The target is the small ribosomal subunit protein uS8c, a component of the chloroplast ribosome. The site on it is a stretch of beta strands with neighbouring loops and short helical segments, where exposed nonpolar side chains lie among charged ones. The binder is an 89-residue miniprotein that lays two helices across this surface.

Target sequence: MIYDKISDMLCRIRNAQLVKHESVHVFNTIQTRKISAILKKEGYIESFSVSPKSEKILEIRLKYLGTQKKPCITNLKRLSWPGLRFYSKYKDIPPVLNGMGVVIVSTSKGLMTDREARANKVGGELVCSIW

Starting binder: SKLQKLLEKLRELKRNIKIQKMMIKFISRLLKKIEKKKVKKNKPAKRRQKRKIRRMRKIIRSFRRDYRRYKRLYRKYKRKYKKTKRKLQ

The predicted pose of the binder on its target:
């Protein structure tokens, strides 16, 4: 049962990186597209696009570093689930994560990084952490 | 160079250890806020709070496992670095 498509997306990315696949398919939703855009903007993935085979599928091209093909993403953790909301003010999120990792926050202004939430002075639900 | 690769690995592991420590501290702080929060004295409300606490502790344990793993790896690679440095002297 896939009632949490964000958790499914994170799991699929994690598994694809373990076996060093070039790309991974996830469900195409407003939230998964926004997370993919954040991942691309922060340099964790190469690109993403809607699959030509199905508009319900988002293809994410994974990024690897160096000659040893190290995954650009080393860890993905789901923080909030449906029915369990981790709300945090922007001030409470450790600022040292900037440059070391990202926390994706669901705010009234949309999904954004902890750095963006701080700049916009909005708190929100902590969705996942990425580094 | 072999020494440079080991040093780079040590830097990466140290960074990951720092991230795990900060996230454990951060999530633990949020957990304390949830534990202090007054909820309705009915069974469904208290059950939801217990589930939230249980899940937050699970997340903290996940970060603690990663912290311990990265610390073990850091010690391993630090020994390798010292050994390799000695051979090159």
């Amino acid at each position: 049962m896939i009632y949490d498509k964000i958790s499914d997306m994170l799991c699929r990315i994690r598994n694809a990186q373990l076996v060093k696949h070039e790309s991974v398919h996830v469900f195409n939703t407003i939230q998964t597209r926004k997370i993919s855009a954040i991942l691309k903007k922060e340099g964790y993935i190469e690109s993403f696009s809607v699959s030509p085979k199905s508009e319900k599928i988002l293809e994410i091209r994974l990024k690897y570093l160096g000659t040893q093909k190290k995954p650009c993403i080393t860890n993905l953790k789901r923080l909030s689930w449906p029915g369990l909301r981790f709300y945090s003010k922007y001030k409470d999120i450790p600022p040292v994560l900037n440059g070391m990792g990202v926390v994706i926050v669901s705010t009234s202004k949309g999904l954004m990084t902890d750095r963006e939430a701080r700049a916009n002075k909005v708190g929100g639900e902590l969705v996942c952490s990425i580094w | 160079s072999k020494l440079q690769k080991l040093l780079e690995k040590l830097r990466e592991l140290k960074r990951n250890i720092k991230i795990q420590k900060m996230m454990i501290k951060f999530i633990s702080r949020l957990l304390k806020k949830i534990e202090k929060k007054k909820v309705k004295k009915n069974k469904p409300a208290k059950r939801r709070q217990k589930r939230k606490i249980r899940r937050m502790r699970k997340i903290i344990r996940s970060f603690r496992r990663d912290y311990r793993r990265y610390k073990r790896l850091y010690r391993k690679y630090k020994r390798k670095y010292k050994k390799t440095k000695r051979k090159l002297q």

Every structure and outcome here is a computational prediction, and none has been tested in the lab.

At the start, the binder's first helix sets Ile19 against target Leu97, Met100 and Trp131, and Phe26 into a patch around target Ile93, Pro94 and Leu126. The second helix covers target Lys77, Leu79, Trp81 and Phe86. Each variant is compared with the parent, meaning the best design so far.

Changing Lys18 to Arg and Met23 to Gly, both in the first helix, is expected to reduce affinity sharply. In the parent, Lys18 rests on target Val96, while Met23 grazes target Leu97, Val103 and Trp131. The variant cannot be placed reliably on the target. Glycine may weaken the helix and remove useful nonpolar surface, but the two mutations cannot be judged separately.

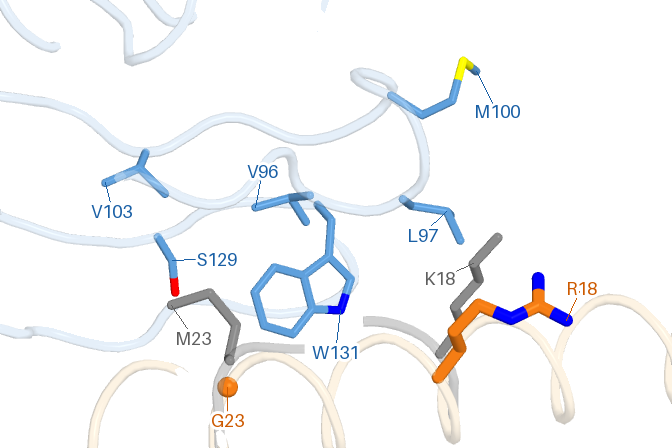
Lys18 to Arg and Met23 to Gly near target Val96, Leu97, Val103 and Trp131, with old side chains in gray, new ones in orange and target residues in blue. These views use one predicted model apiece and draw its polar contacts as dashes; only those that persist from model to model count as bonds in the text.

In the second helix, Phe63 to Tyr with Asp66 to Gly is also expected to reduce affinity greatly. Phe63 lies against target Lys77 and Trp131, and Asp66 forms a hydrogen bond to target Asn75 and a salt bridge with Lys77. Again, no dependable binding arrangement emerges. Trading a charge partner for a flexible glycine is a plausible cause, though this pair does not isolate it.

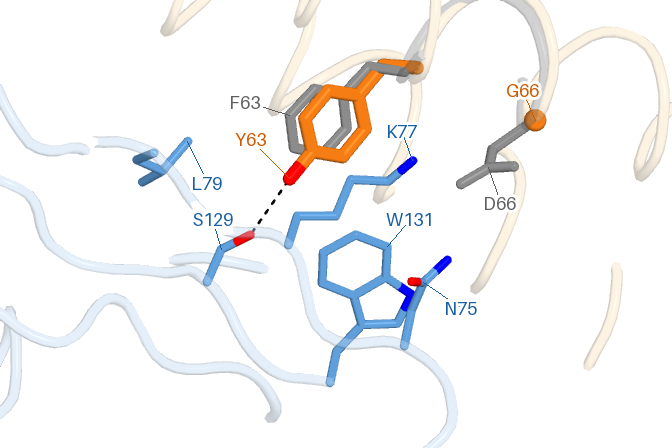
Phe63 to Tyr and Asp66 to Gly beside target Asn75, Lys77 and Trp131.

Ile19 to Leu, in the first helix, is expected to enhance affinity substantially. Leucine keeps the contacts with target Met100 and Trp131 and gives up Leu97. Elsewhere, binder Leu30 reaches target Ser88, and binder Arg55 and Phe63 engage target Leu79. Leucine lacks isoleucine's branch next to the backbone, so it may suit the helix better and let the whole binder settle. This variant becomes the parent.

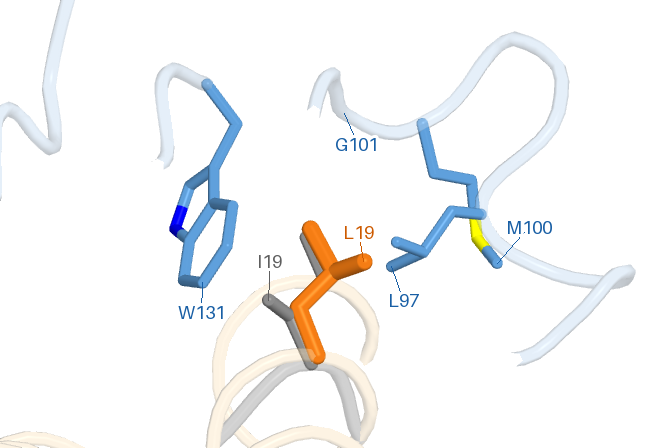
Ile19 to Leu among target Leu97, Met100, Gly101 and Trp131.

Next door, Gln20 to Ala is expected to enhance affinity further. Glutamine presses on target Trp131, whereas alanine only brushes it. Binder Met22 gains contact with target Pro94, and binder Asp66 and Tyr70 form hydrogen bonds to target Asn75. A small, helix-favoring residue probably leaves more room around the tryptophan. Ala20 is carried forward.

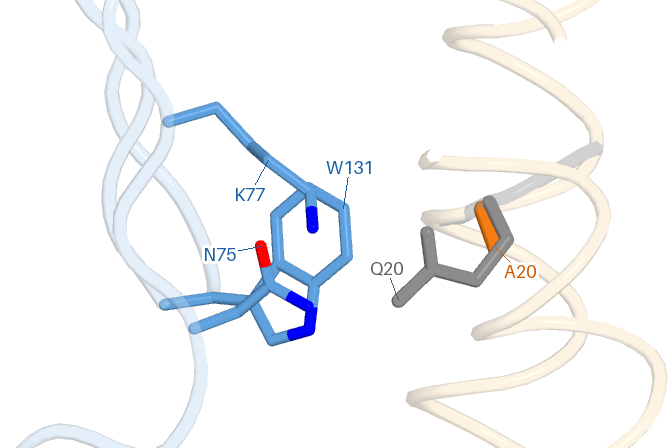
Gln20 to Ala with target Asn75, Lys77 and Trp131.

Combining Ala20 to Pro with Tyr70 to Ile is expected to reduce affinity. Proline sits more firmly against target Trp131, but Ile70, on the second helix, loses the hydrogen bond to target Asn75 and finds no lasting partner. Binder Arg15 and Met23 also lose their packing against target Met100 and Trp131, respectively. Proline tends to distort helices, although either mutation could contribute.

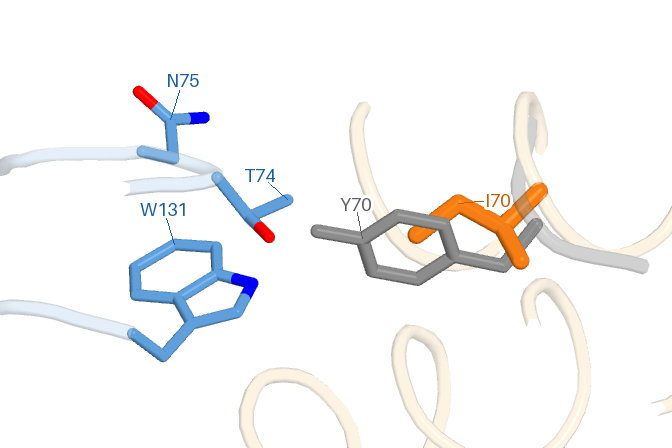
Tyr70 to Ile near target Thr74, Asn75 and Trp131.

With Arg55 to His in the second helix, predicted affinity stays about the same. Arginine bonds to the backbone of target Arg78 and leans on Trp81. Histidine bonds to the backbone of target Leu79 and touches Trp81 and Leu84. Both offer a flat group that can donate a hydrogen bond, which may make them interchangeable here. The parent keeps Arg55.

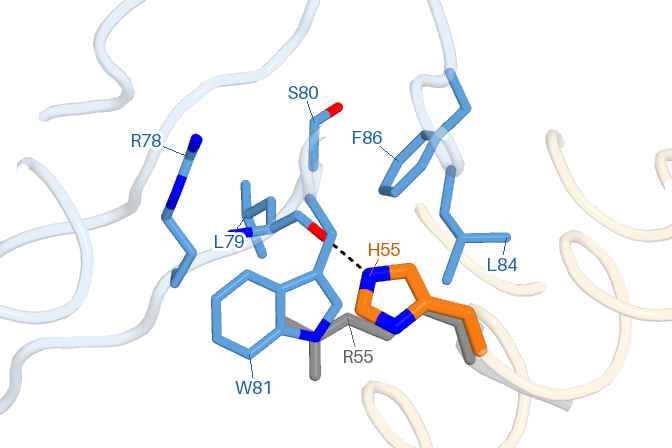
Arg55 to His beside target Arg78, Leu79, Trp81 and Leu84.

Lys5 to Glu and Glu12 to Asp, early in the first helix, are together expected to leave affinity essentially unchanged. Position 5 goes from no stable contact to a glancing one with target Gln68. Asp12 preserves glutamate's salt bridge with target Lys70, so the shorter acid appears sufficient. Neither mutation is kept.

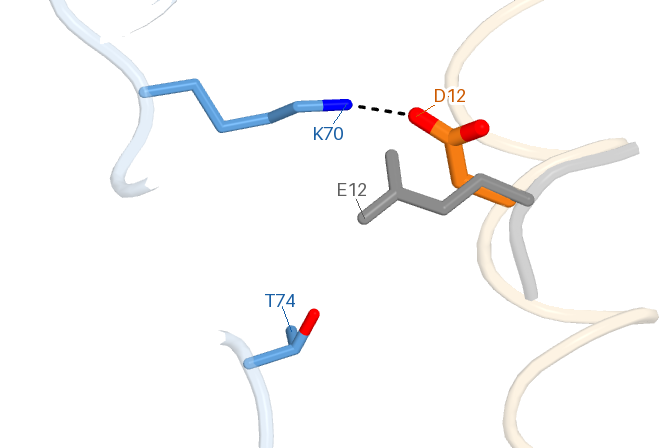
Glu12 to Asp with target Lys70 and Thr74.

The first-helix pair Leu19 to Phe and Met22 to Gln is expected to enhance affinity. Phenylalanine retains target Met100 and Trp131 and extends to Leu97 and Gly101, while position 22 shifts from target Pro94 to Val96. Fuller coverage of this nonpolar patch may outweigh the losses, which include the hydrogen bonds from binder Asp66 and Tyr70 to target Asn75. The credit belongs to the pair, and both enter the parent.

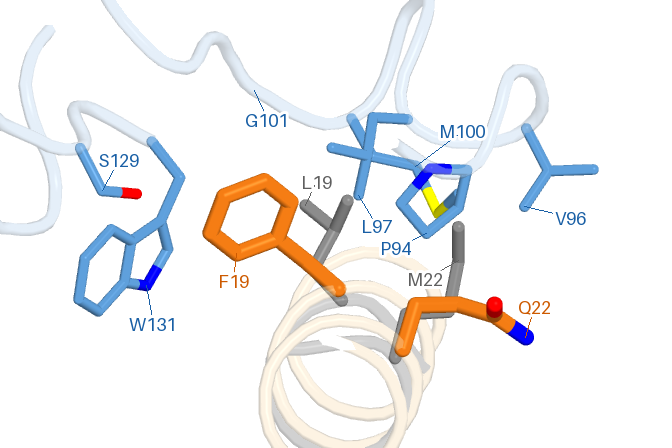
Leu19 to Phe and Met22 to Gln among target Pro94, Val96, Leu97, Met100, Gly101 and Trp131.

Further along that helix, Phe26 to Tyr makes little difference to expected affinity. Either ring nestles against target Ser88, Asp92, Ile93, Pro94 and Leu126. Tyrosine adds a hydrogen bond to Ser88, which may only repay the cost of taking its hydroxyl out of water. Phe26 stays.

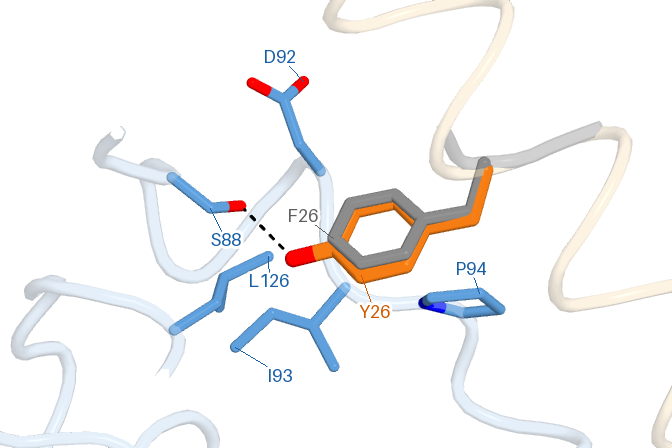
Phe26 to Tyr against target Ser88, Asp92, Ile93, Pro94 and Leu126.

Mutating Met23 to His, also in the first helix, is expected to reduce affinity markedly. Methionine contacts target Leu97 and Val103. Histidine leaves both to form a hydrogen bond with target Ser129, and binder Leu30 comes away from target Ser88. This spot seems to need a flexible, greasy side chain more than a polar bond, and the parent retains Met23.

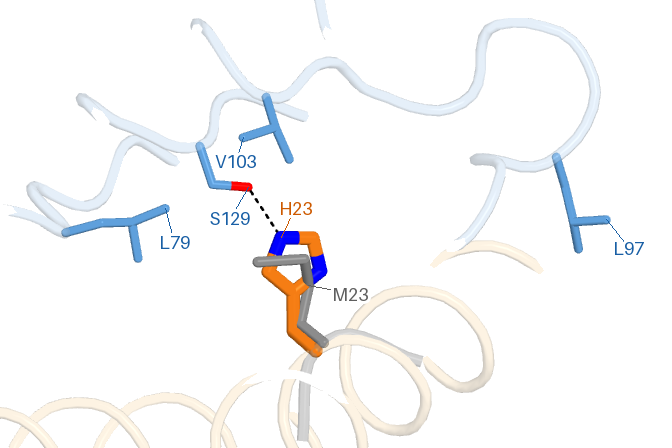
Met23 to His near target Leu79, Leu97, Val103 and Ser129.

On its own, Phe63 to Tyr is expected to have little effect on affinity. The ring remains against target Lys77 and Trp131 and adds a hydrogen bond to target Ser129. The mutation is not adopted, but it points to Asp66 to Gly as the likelier problem in the earlier pair, with the caveat that the parent has since changed.

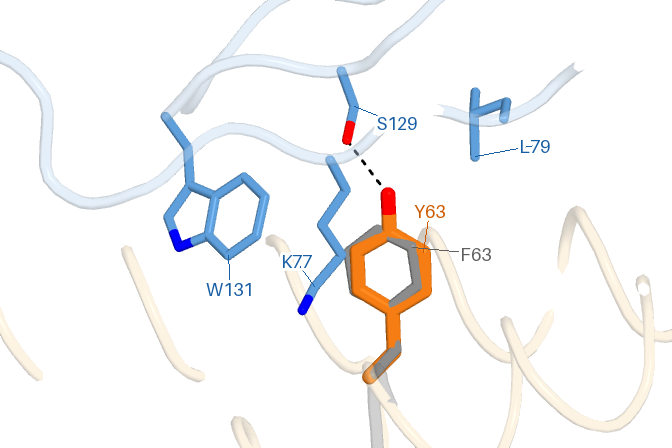
Phe63 to Tyr beside target Lys77, Ser129 and Trp131.

Asn16 to Asp, in the first helix, leaves predicted affinity roughly where it is. The two side chains are nearly the same size, and both merely skim target Thr74 and Trp131, so the added charge probably has little to act on. The parent is unchanged.

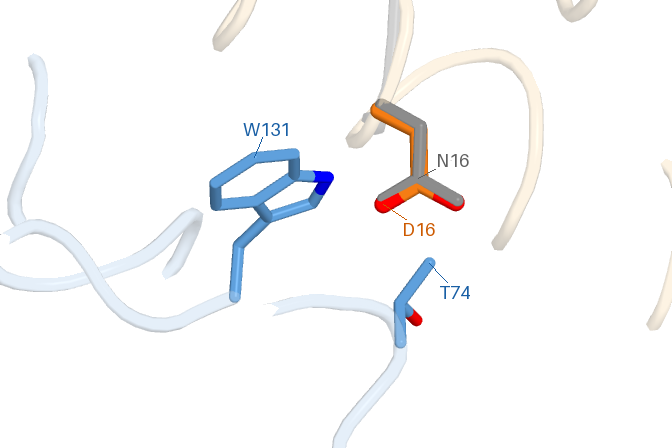
Asn16 to Asp with target Thr74 and Trp131.

For Ser62 to Tyr, in the second helix, the expectation is a large reduction in affinity. Serine forms a hydrogen bond to target Lys77, which tyrosine scarcely contacts. Binder Phe63 also loses Lys77, and binder Lys52 and Arg55 lift off target Phe86. These scattered losses suggest that the bulky ring shifts the helix out of position. Ser62 remains.

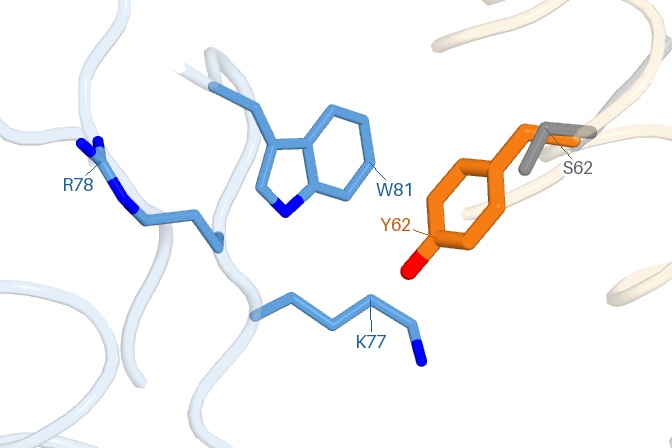
Ser62 to Tyr near target Lys77, Arg78 and Trp81, with the old binder overlaid on the new pose.

Pairing Glu12 to Asp with Arg55 to His is expected to hold affinity about level. Asp12 maintains the salt bridge with target Lys70. His55 keeps arginine's contacts with target Trp81, Phe86 and the Leu79 backbone, dropping the bond to the Arg78 backbone and picking up Leu84. This agrees with the earlier variants at these positions, and neither mutation is carried forward.

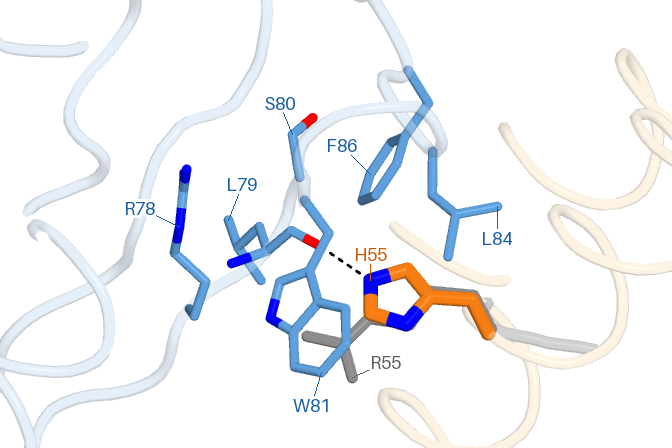
Arg55 to His among target Arg78, Leu79, Trp81, Leu84 and Phe86.

Arg15 to Met, in the first helix, is expected to reduce affinity steeply. Arginine only just reaches target Gly99 and Met100, whereas methionine settles against Met100, and binder Asp66 regains its hydrogen bond to target Asn75. The contacts do not explain this result. The parent keeps Arg15.

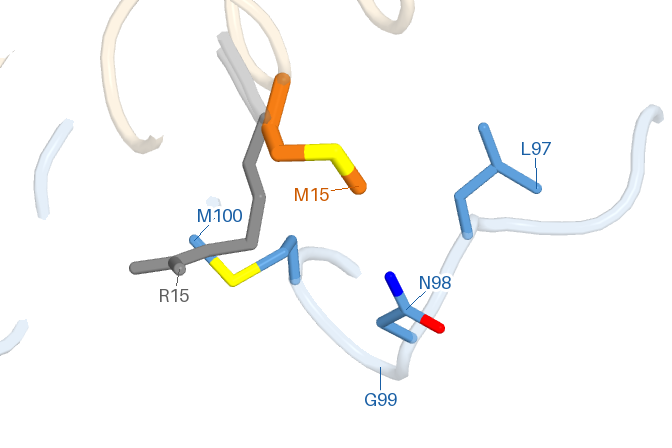
Arg15 to Met beside target Leu97, Asn98, Gly99 and Met100.

One position along, Asn16 to His is expected to reduce affinity by a wide margin. Where asparagine skims target Thr74 and Trp131, histidine presses on both and forms a hydrogen bond to Thr74. However, binder Lys9 ends up near target Lys70, a like charge, and binder Arg55 loses its bond to the target Leu79 backbone. The larger side chain may gain local contact at the expense of the overall fit, and it is not kept.

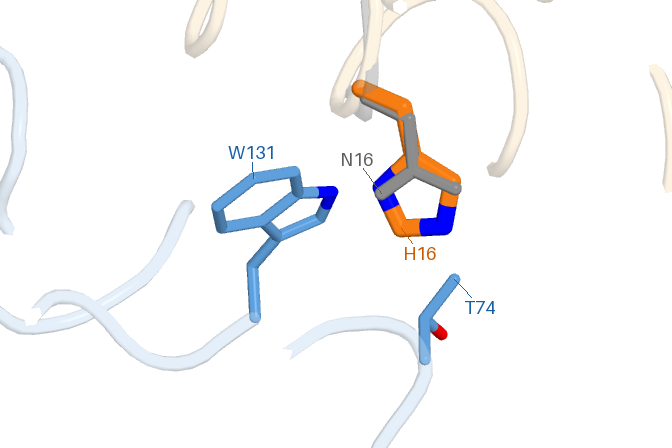
Asn16 to His with target Thr74 and Trp131.

The best design overall carries Ile19 to Phe, Gln20 to Ala and Met22 to Gln. Its interface is modelled with confidence, and its predicted affinity is far higher than that of the starting binder.

Final binder: SKLQKLLEKLRELKRNIKFAKQMIKFISRLLKKIEKKKVKKNKPAKRRQKRKIRRMRKIIRSFRRDYRRYKRLYRKYKRKYKKTKRKLQ

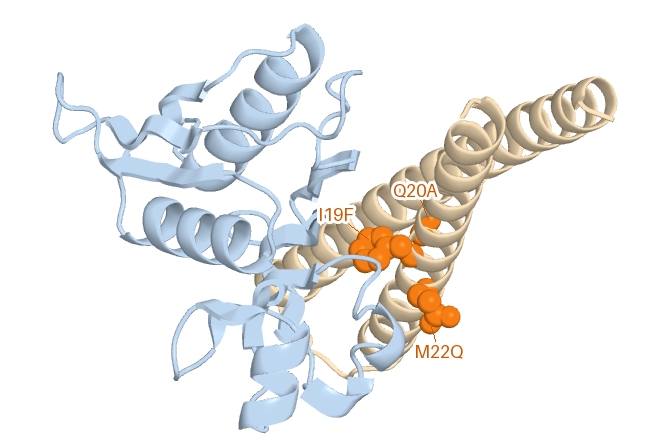
The final complex, with the target in pale blue, the binder in pale orange and the side chains that differ from the start as orange spheres.

For this target, the predictions favor a nonpolar core on the binder's first helix. Position 19 does better with leucine than isoleucine against target Met100 and Trp131, and better again with phenylalanine accompanied by Gln22. Position 20 suits a small alanine, position 23 a methionine reaching target Leu97 and Val103, and position 26 takes either phenylalanine or tyrosine beside target Pro94.

On the second helix, the favored design covers target Phe86 with Met56 and Ile59, and surrounds target Lys77 with a small polar Ser62, an aromatic ring at 63 and an acidic Asp66. The edges allow some choice: binder position 55 accepts arginine or histidine against target Trp81, and position 12 accepts either acid opposite target Lys70. Binder Arg15 is best retained despite its light contact.

The predictions argue against larger rings at binder positions 16 and 62 and a polar ring at 23. They also caution against glycine or proline within the helices, though those appear only in paired mutations. An extra hydrogen bond is no guarantee of higher predicted affinity here, and the better guide seems to be whether a side chain fits while leaving both helices seated on the target.